# Fitting a minibinder to an IrrE N-terminal-like domain

Our site had a histidine for its landmark, about one helical turn from a pair of glutamates and close to an exposed strand. It belonged to an IrrE N-terminal-like domain-containing protein from Bacillota.

The target sequence was: MSKYESLLRETPVLLSEQADLPDQIKGLYIETKAIQAILLSRSLRTSSEKACILAEELGHYYTSAGDITDQSTLVNRKQEKRARNWGFEKLIPLSELVRAYIGGCRNAFEIADFLEVTEEFLKESIVHYQEKYGQMVVLDRFTLYFDPLGVAELFASSKR

The starting minibinder, 63 residues long, was: KIKIHISGMDKKTRRKLMEVFDDIAEDVEDGLAELSDDGEDAKEILELIEKGLKYAFKHSESD

Predicted starting complex, target first:
């Protein structure tokens, strides 16, 4: 089951996978008193694109608690960031970045392909993690570095 | 009031789109509520949303 298909099964609101939208709109989340819905554009070409857009819209669903009725620029920027950050951590857990590197991935293309996300989504997620943790984070016996992306084992085996 | 978050569009273009959409938002919200109350299937609800967005996009782009 692809990452996109797994995320679809978790989607708790009305969903259109193939919405007829202008090409500039990749997806949207809409909420009214009566309904909550996510529409994904039929122009999305790959499973990875669909997963990334769906995760962002789900981020709006899960993070738009409270009184987000003000359309001010500041409120919108904070909400957009919360939704995107939710999506980054949903699709690219830190443990999966480590797993990709240990599995032999060494560049953005290979890592994004392994994670079933777009390269741009991966790049943005690394920026998010760098903002959250700084230059590195320790995960069990591994250290994950964010610039450049890399993994080091804390207790590398001694061949001597 | 309708909350809409659009992905894949730059902020300036999105702001223009949302300004036009706000002009029709009450009609769209009323239509969605009526469809929901009548127990209409998901397809009709989703199509109303699509139509509202296409209308707003067309009028934000061409005048």

Every structure and outcome here came from computation, with nothing measured at the bench.

In the starting model, the binder's strand paired with the target's strand from K26 to E31, while its second helix covered target L14, I30 and L39. Each design was built on the best design so far, and its substitutions were carried forward only if it came out ahead.

## L46K

For L46K, the predicted verdict was strongly destabilizing for binding. In the second helix, leucine had rested against target L14, L15, S16 and L39, whereas lysine reached only S16. A charge probably suited this greasy patch poorly.

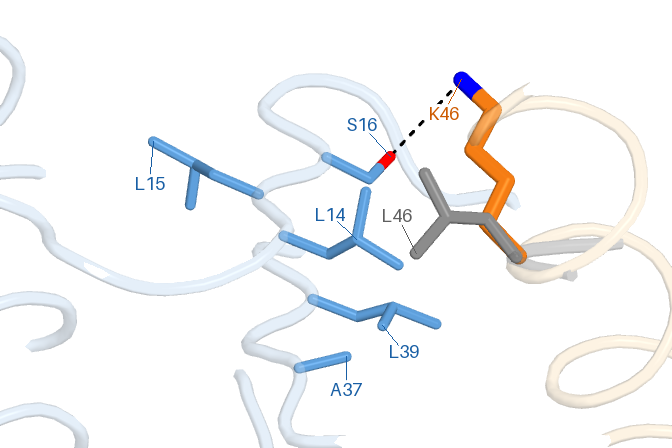
L46K beside target L14, L15, S16 and L39, with the old side chain gray, the new one orange and target residues blue. In every panel, a dashed line is a polar contact in that particular model; some don't hold up in repeat predictions, and the text doesn't count them.

## G8W and A42I

The binder bearing G8W and A42I was predicted to stick far worse than the starting design. Loop residue G8 had grazed target Q24 and K26, and A42, in the second helix, had met target L14. The variant could not be placed reliably; added bulk at either position may have been responsible.

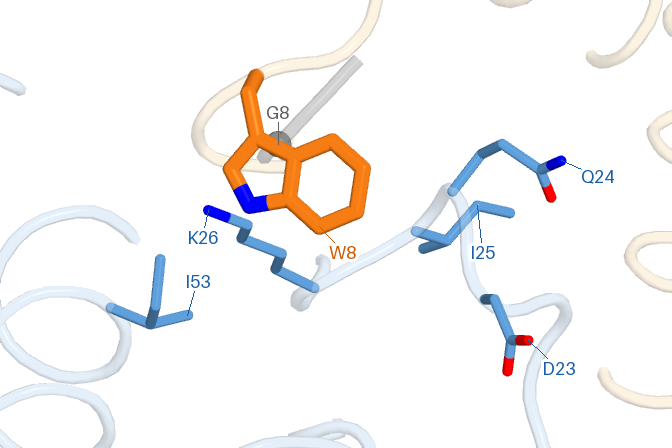
G8W laid onto the earlier pose, near target Q24, I25 and K26.

## I2V, I6N and E50T

Given I2V, I6N and E50T, the model expected greatly diminished binding. I2, just before the strand, had touched target I30 and T32, and strand residue I6 had touched target I25. From the second helix, E50 had hydrogen-bonded to the target's D20 backbone. With no dependable new pose, the blame stayed unassigned.

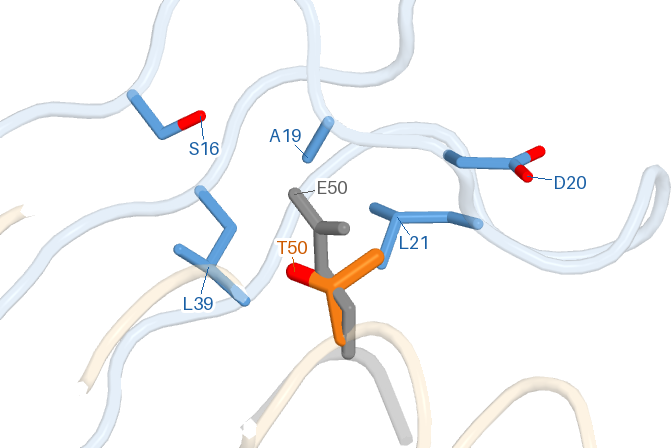
E50T near target A19, D20 and L21.

## S7R, I49K and E50W

Next came S7R with I49K and E50W, and computed binding was far weaker. Strand residue S7 had hydrogen-bonded to target E56 and E57, while I49, in the second helix, had covered target I30 and L39. The new pose was uncertain. Burying lysine was one plausible cost, and losing the E50 hydrogen bond another.

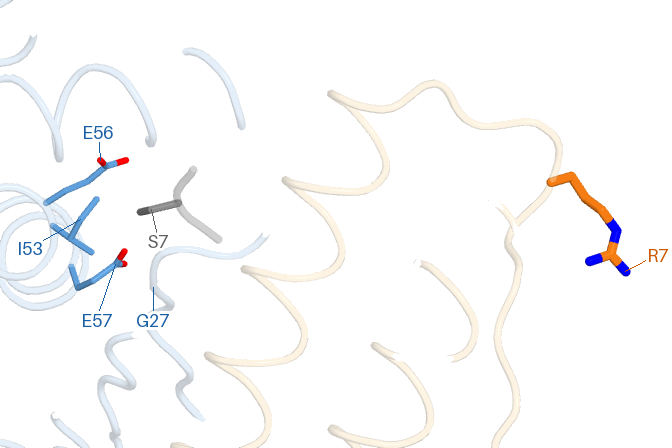
S7R laid onto the earlier pose, near target E56 and E57.

## S7D and R14K

S7D and R14K made for a much poorer predicted binder. Aspartate kept the backbone pairing with target K26 and G27, but put a negative charge beside target E56 and E57, where serine had made hydrogen bonds. Repulsion may have outweighed the new salt bridge from K14, in the first helix, to target E80.

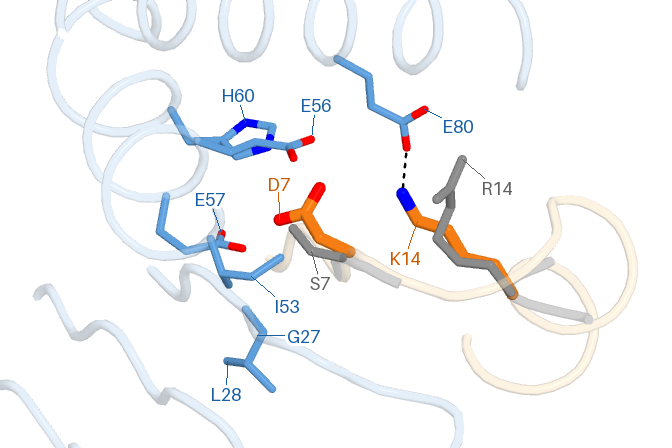
S7D and R14K with target E56, E57 and E80.

## I6Y

With I6Y, we had a far weaker hit in the model. Isoleucine had leaned from the strand onto target I25, and the tyrosine variant found no trustworthy pose. Perhaps the ring needed more room than this spot offered.

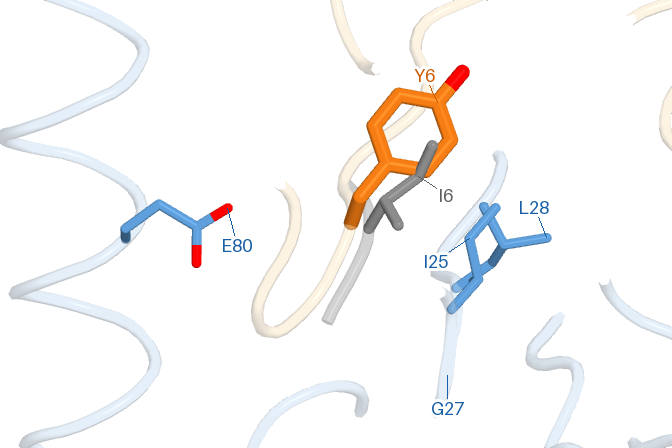
I6Y near target I25, G27 and L28.

## H5K

H5K was computed to destabilize binding severely. Histidine had lain against our landmark, target H60. Lysine kept that contact and the backbone pairing with target Y29, even adding contact with Y29, but binder E50 lost its hold on target D20. The local contacts did not explain so large a drop.

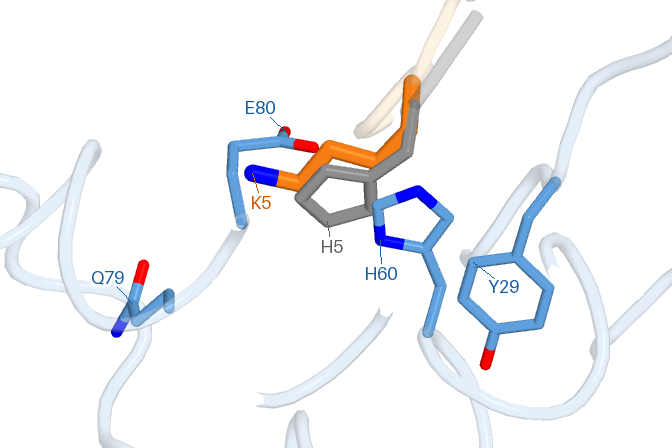
H5K near target Y29, H60 and Q79.

## K3E and A33G

Carrying K3E and A33G, the binder was expected to hold on far less well. Strand position 3 still paired with the target's E31 backbone, but now set like charges side by side. In the first helix, glycine gave up a faint touch on target A34. Repulsion or a looser helix could have contributed, and binder I45 and I49 lost contact with target L14 and L39, respectively.

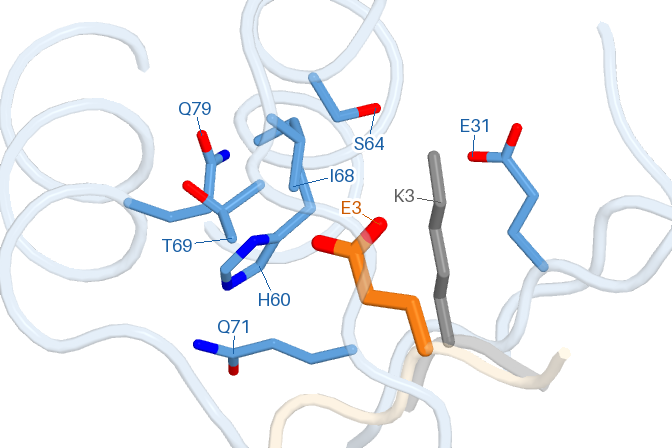
K3E near target E31 and I68.

## H5N, S7N and I45F

For H5N, S7N and I45F together, modelled binding was sharply diminished. The original residues had engaged target H60, the E56 and E57 pair, and, from the second helix, L14. No reliable pose emerged, so their separate effects remained unknown.

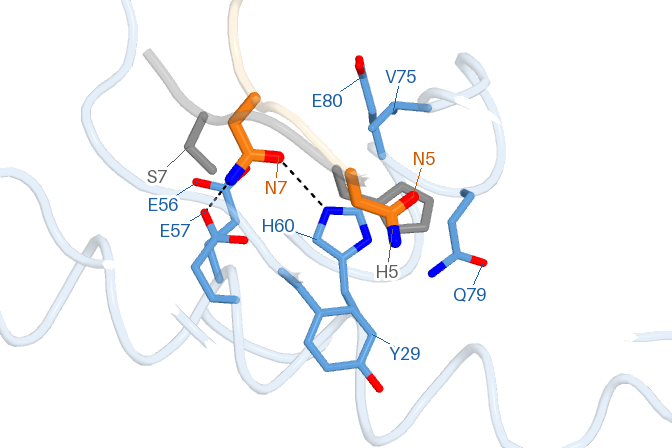
H5N and S7N near target Y29, E56, E57 and H60.

## I2R

The I2R variant's predicted binding was far weaker than that of the starting design. Arginine still met target T32 but abandoned I30, and binder M9 slipped off target Q24. I would infer that this position preferred a compact, nonpolar side chain.

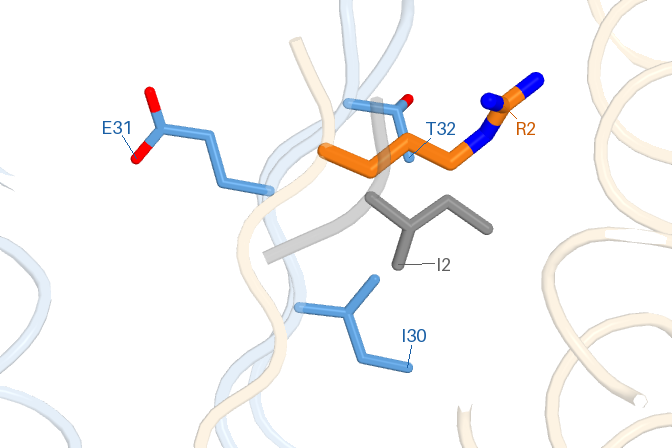
I2R beside target I30, E31 and T32.

## H5V, G8N and M9N

H5V, G8N and M9N yielded a much worse binder by prediction. They removed the ring beside target H60, the loop's flexible glycine, and the methionine lying on target Q24 and I25. Any of these might have mattered, but the variant's placement was too uncertain to say.

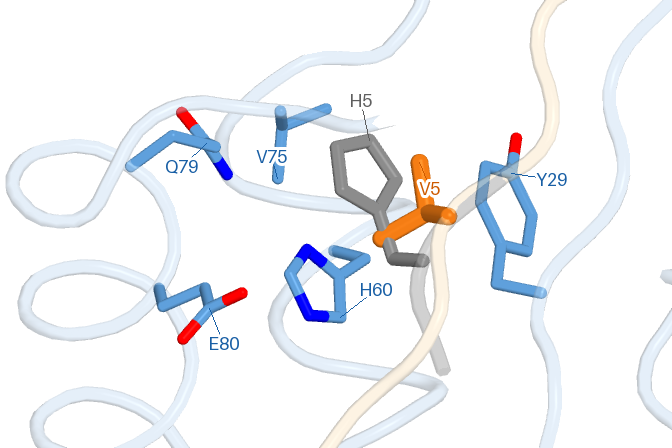
H5V near target Y29, H60 and Q79.

## S7I and E29Q

S7I with E29Q came out as a far weaker computed hit, without a credible pose. Isoleucine had no hydroxyl to offer target E56 and E57, which seemed the likelier problem, since E29, in the first helix, had only brushed target T32 and K33. Neither substitution was tested alone.

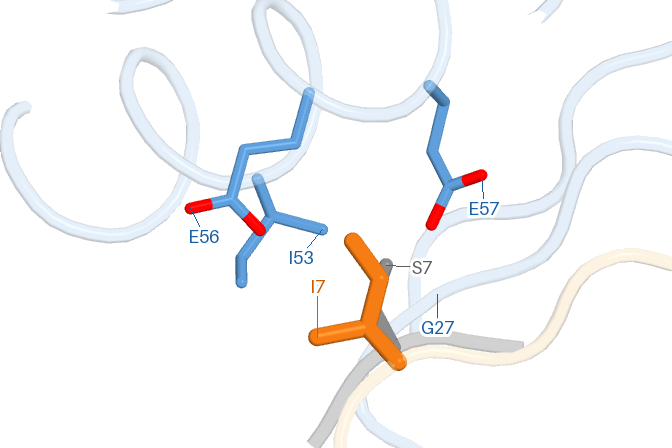
S7I near target G27, E56 and E57.

## M9L and I49Y

The predicted verdict on M9L and I49Y was heavily destabilizing. Leucine kept target I25 but lost Q24, and tyrosine kept target I30 while trading L39 for T32 and I35. Despite some new contacts along the strand, binder S7 lost its backbone hydrogen bonds to target K26 and G27, suggesting that the pairing had partly opened.

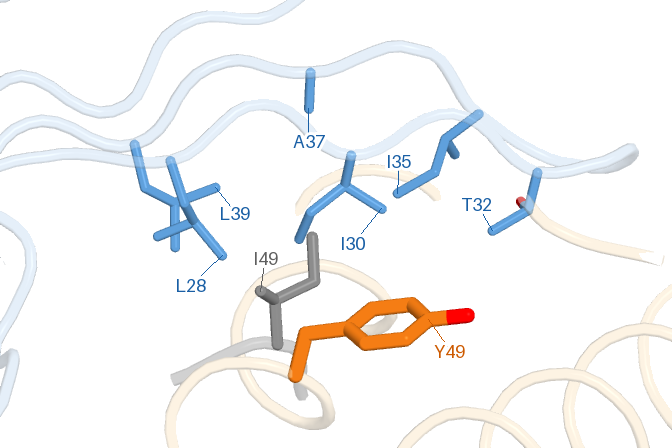
I49Y among target I30, T32, I35 and L39.

## E29M and A33S

The binder with E29M and A33S was modelled as sticking far worse. Methionine settled more fully against target T32 and K33, while serine lost alanine's slight contact with target A34. Binder E50 also let go of target D20, though why these first-helix substitutions cost so much was unclear.

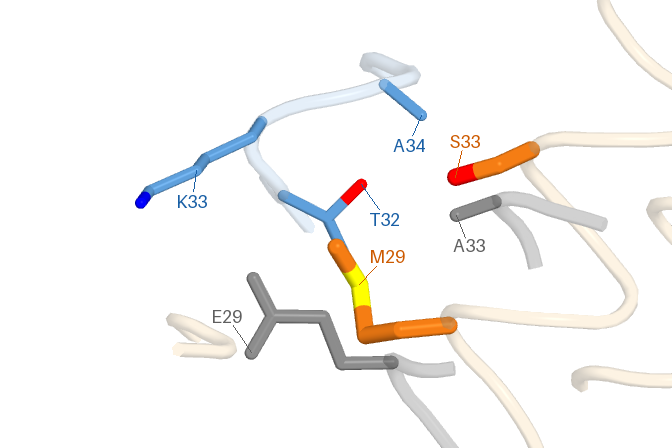
E29M and A33S near target T32, K33 and A34.

## V28L

Given V28L, the model expected improved binding, and this became the best design so far. In the first helix, valine had made no lasting target contact, and leucine only just reached target I30. However, binder E29 now met target T32, and binder I45 met target I35. The longer side chain may have helped indirectly, by seating the helices better.

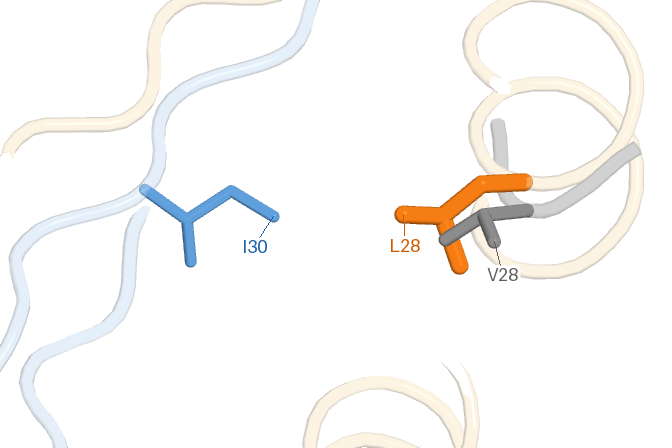
V28L near target I30.

## K1G and L46Y

Adding K1G and L46Y gave stronger predicted binding than V28L alone, so both stayed. Position 1 merely skimmed the target before and after. In the V28L design, L46 had touched target S16 and L39; tyrosine spread across L14, L15 and S16 and hydrogen-bonded to the L15 backbone. A broad, uncharged ring with a hydroxyl plausibly suited this strand edge, though its contribution was not isolated.

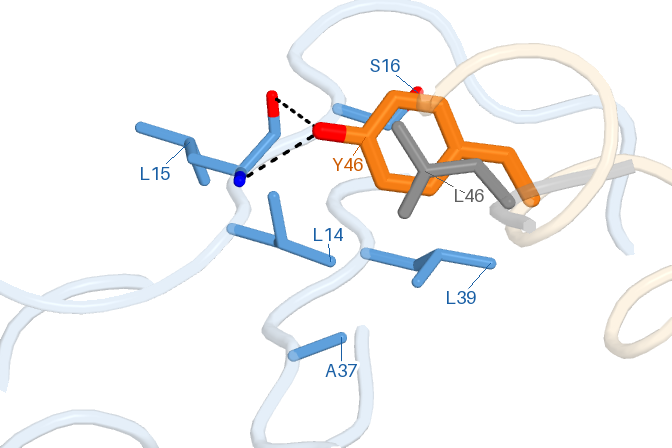
L46Y beside target L14, L15, S16 and L39.

## I2V, H5F and F57Y

I2V, H5F and F57Y made for a better predicted binder than the best design so far, and all were retained. Valine preserved the contacts with target I30 and T32. Phenylalanine kept the backbone pairing and reached beyond target H60 to Y29, S64, I68 and Q79. In the second helix, Y57 kept target P22 but lost Q24. Fuller packing around F5 was an attractive explanation, but the credit belonged to the set.

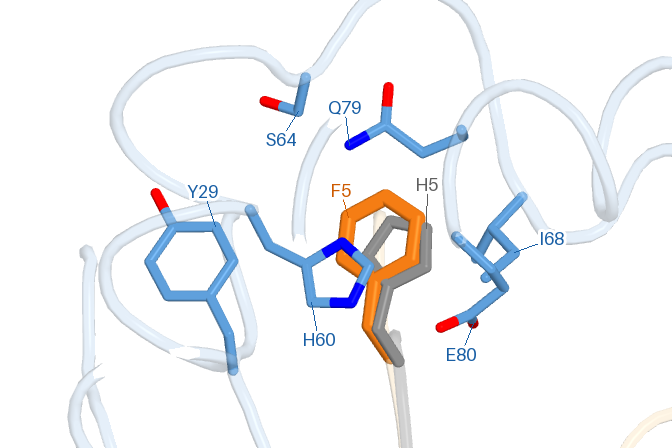
H5F among target Y29, H60, S64, I68 and Q79.

## K3Q and G8A

K3Q with G8A was a weaker predicted hit than the best design so far, and was dropped. Glutamine kept the backbone pairing but shifted its side chain from target E31 to I68, presumably giving up a charge attraction. Alanine only grazed target Q24 and I25, and neighbouring binder M9 lost target I25. Either substitution could have been responsible.

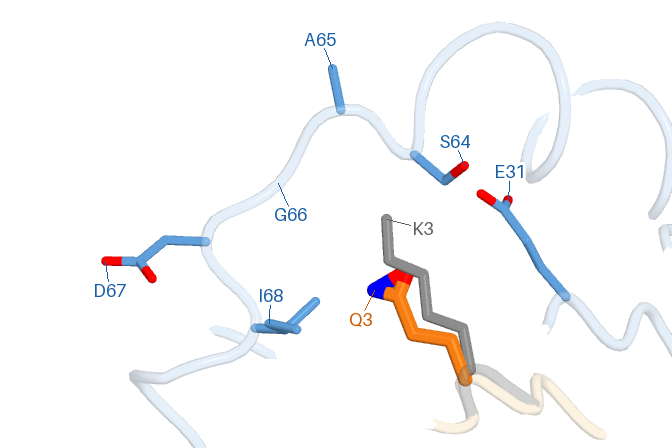
K3Q near target E31 and I68.

## What this target wanted

The best design overall combined K1G, I2V, H5F, V28L, L46Y and F57Y. It had a confidently modelled interface and was predicted to bind far better than the start.

Its sequence was: GVKIFISGMDKKTRRKLMEVFDDIAEDLEDGLAELSDDGEDAKEIYELIEKGLKYAYKHSESD

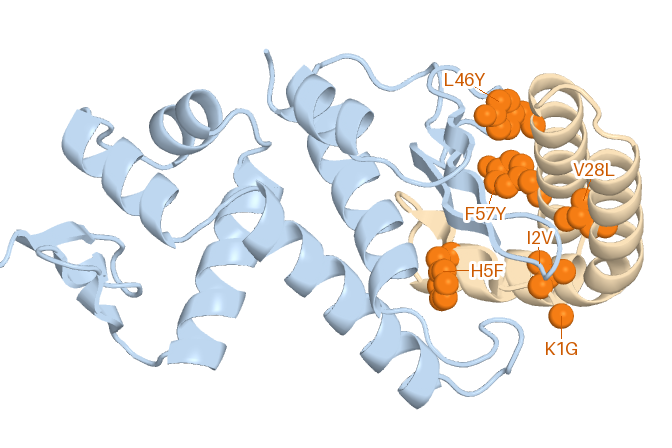
The final complex, with the target pale blue, the binder pale orange and side chains that differ from the start as orange spheres.

The predictions favored a binder strand paired with the target's backbone through positions 3, 5 and 7. Its preferred side chains were lysine at 3 beside target E31, an aromatic ring at 5 against target H60, and a small hydrogen-bond donor at 7 for target E56 and E57. Compact nonpolar residues at 2, 4 and 6 covered target I30 and I25.

From the helices, the predictions favored leucine at 28, tyrosine at 46 over target L14 to S16, and isoleucine at 49 on target I30 and L39, with binder E50 and K54 holding target D20. They argued against charge at 2 or 46, lysine at 5 and tyrosine at 6. Less certainly, since these came in combinations, they also disfavored acids facing the target's glutamates and replacements for binder G8 or I49.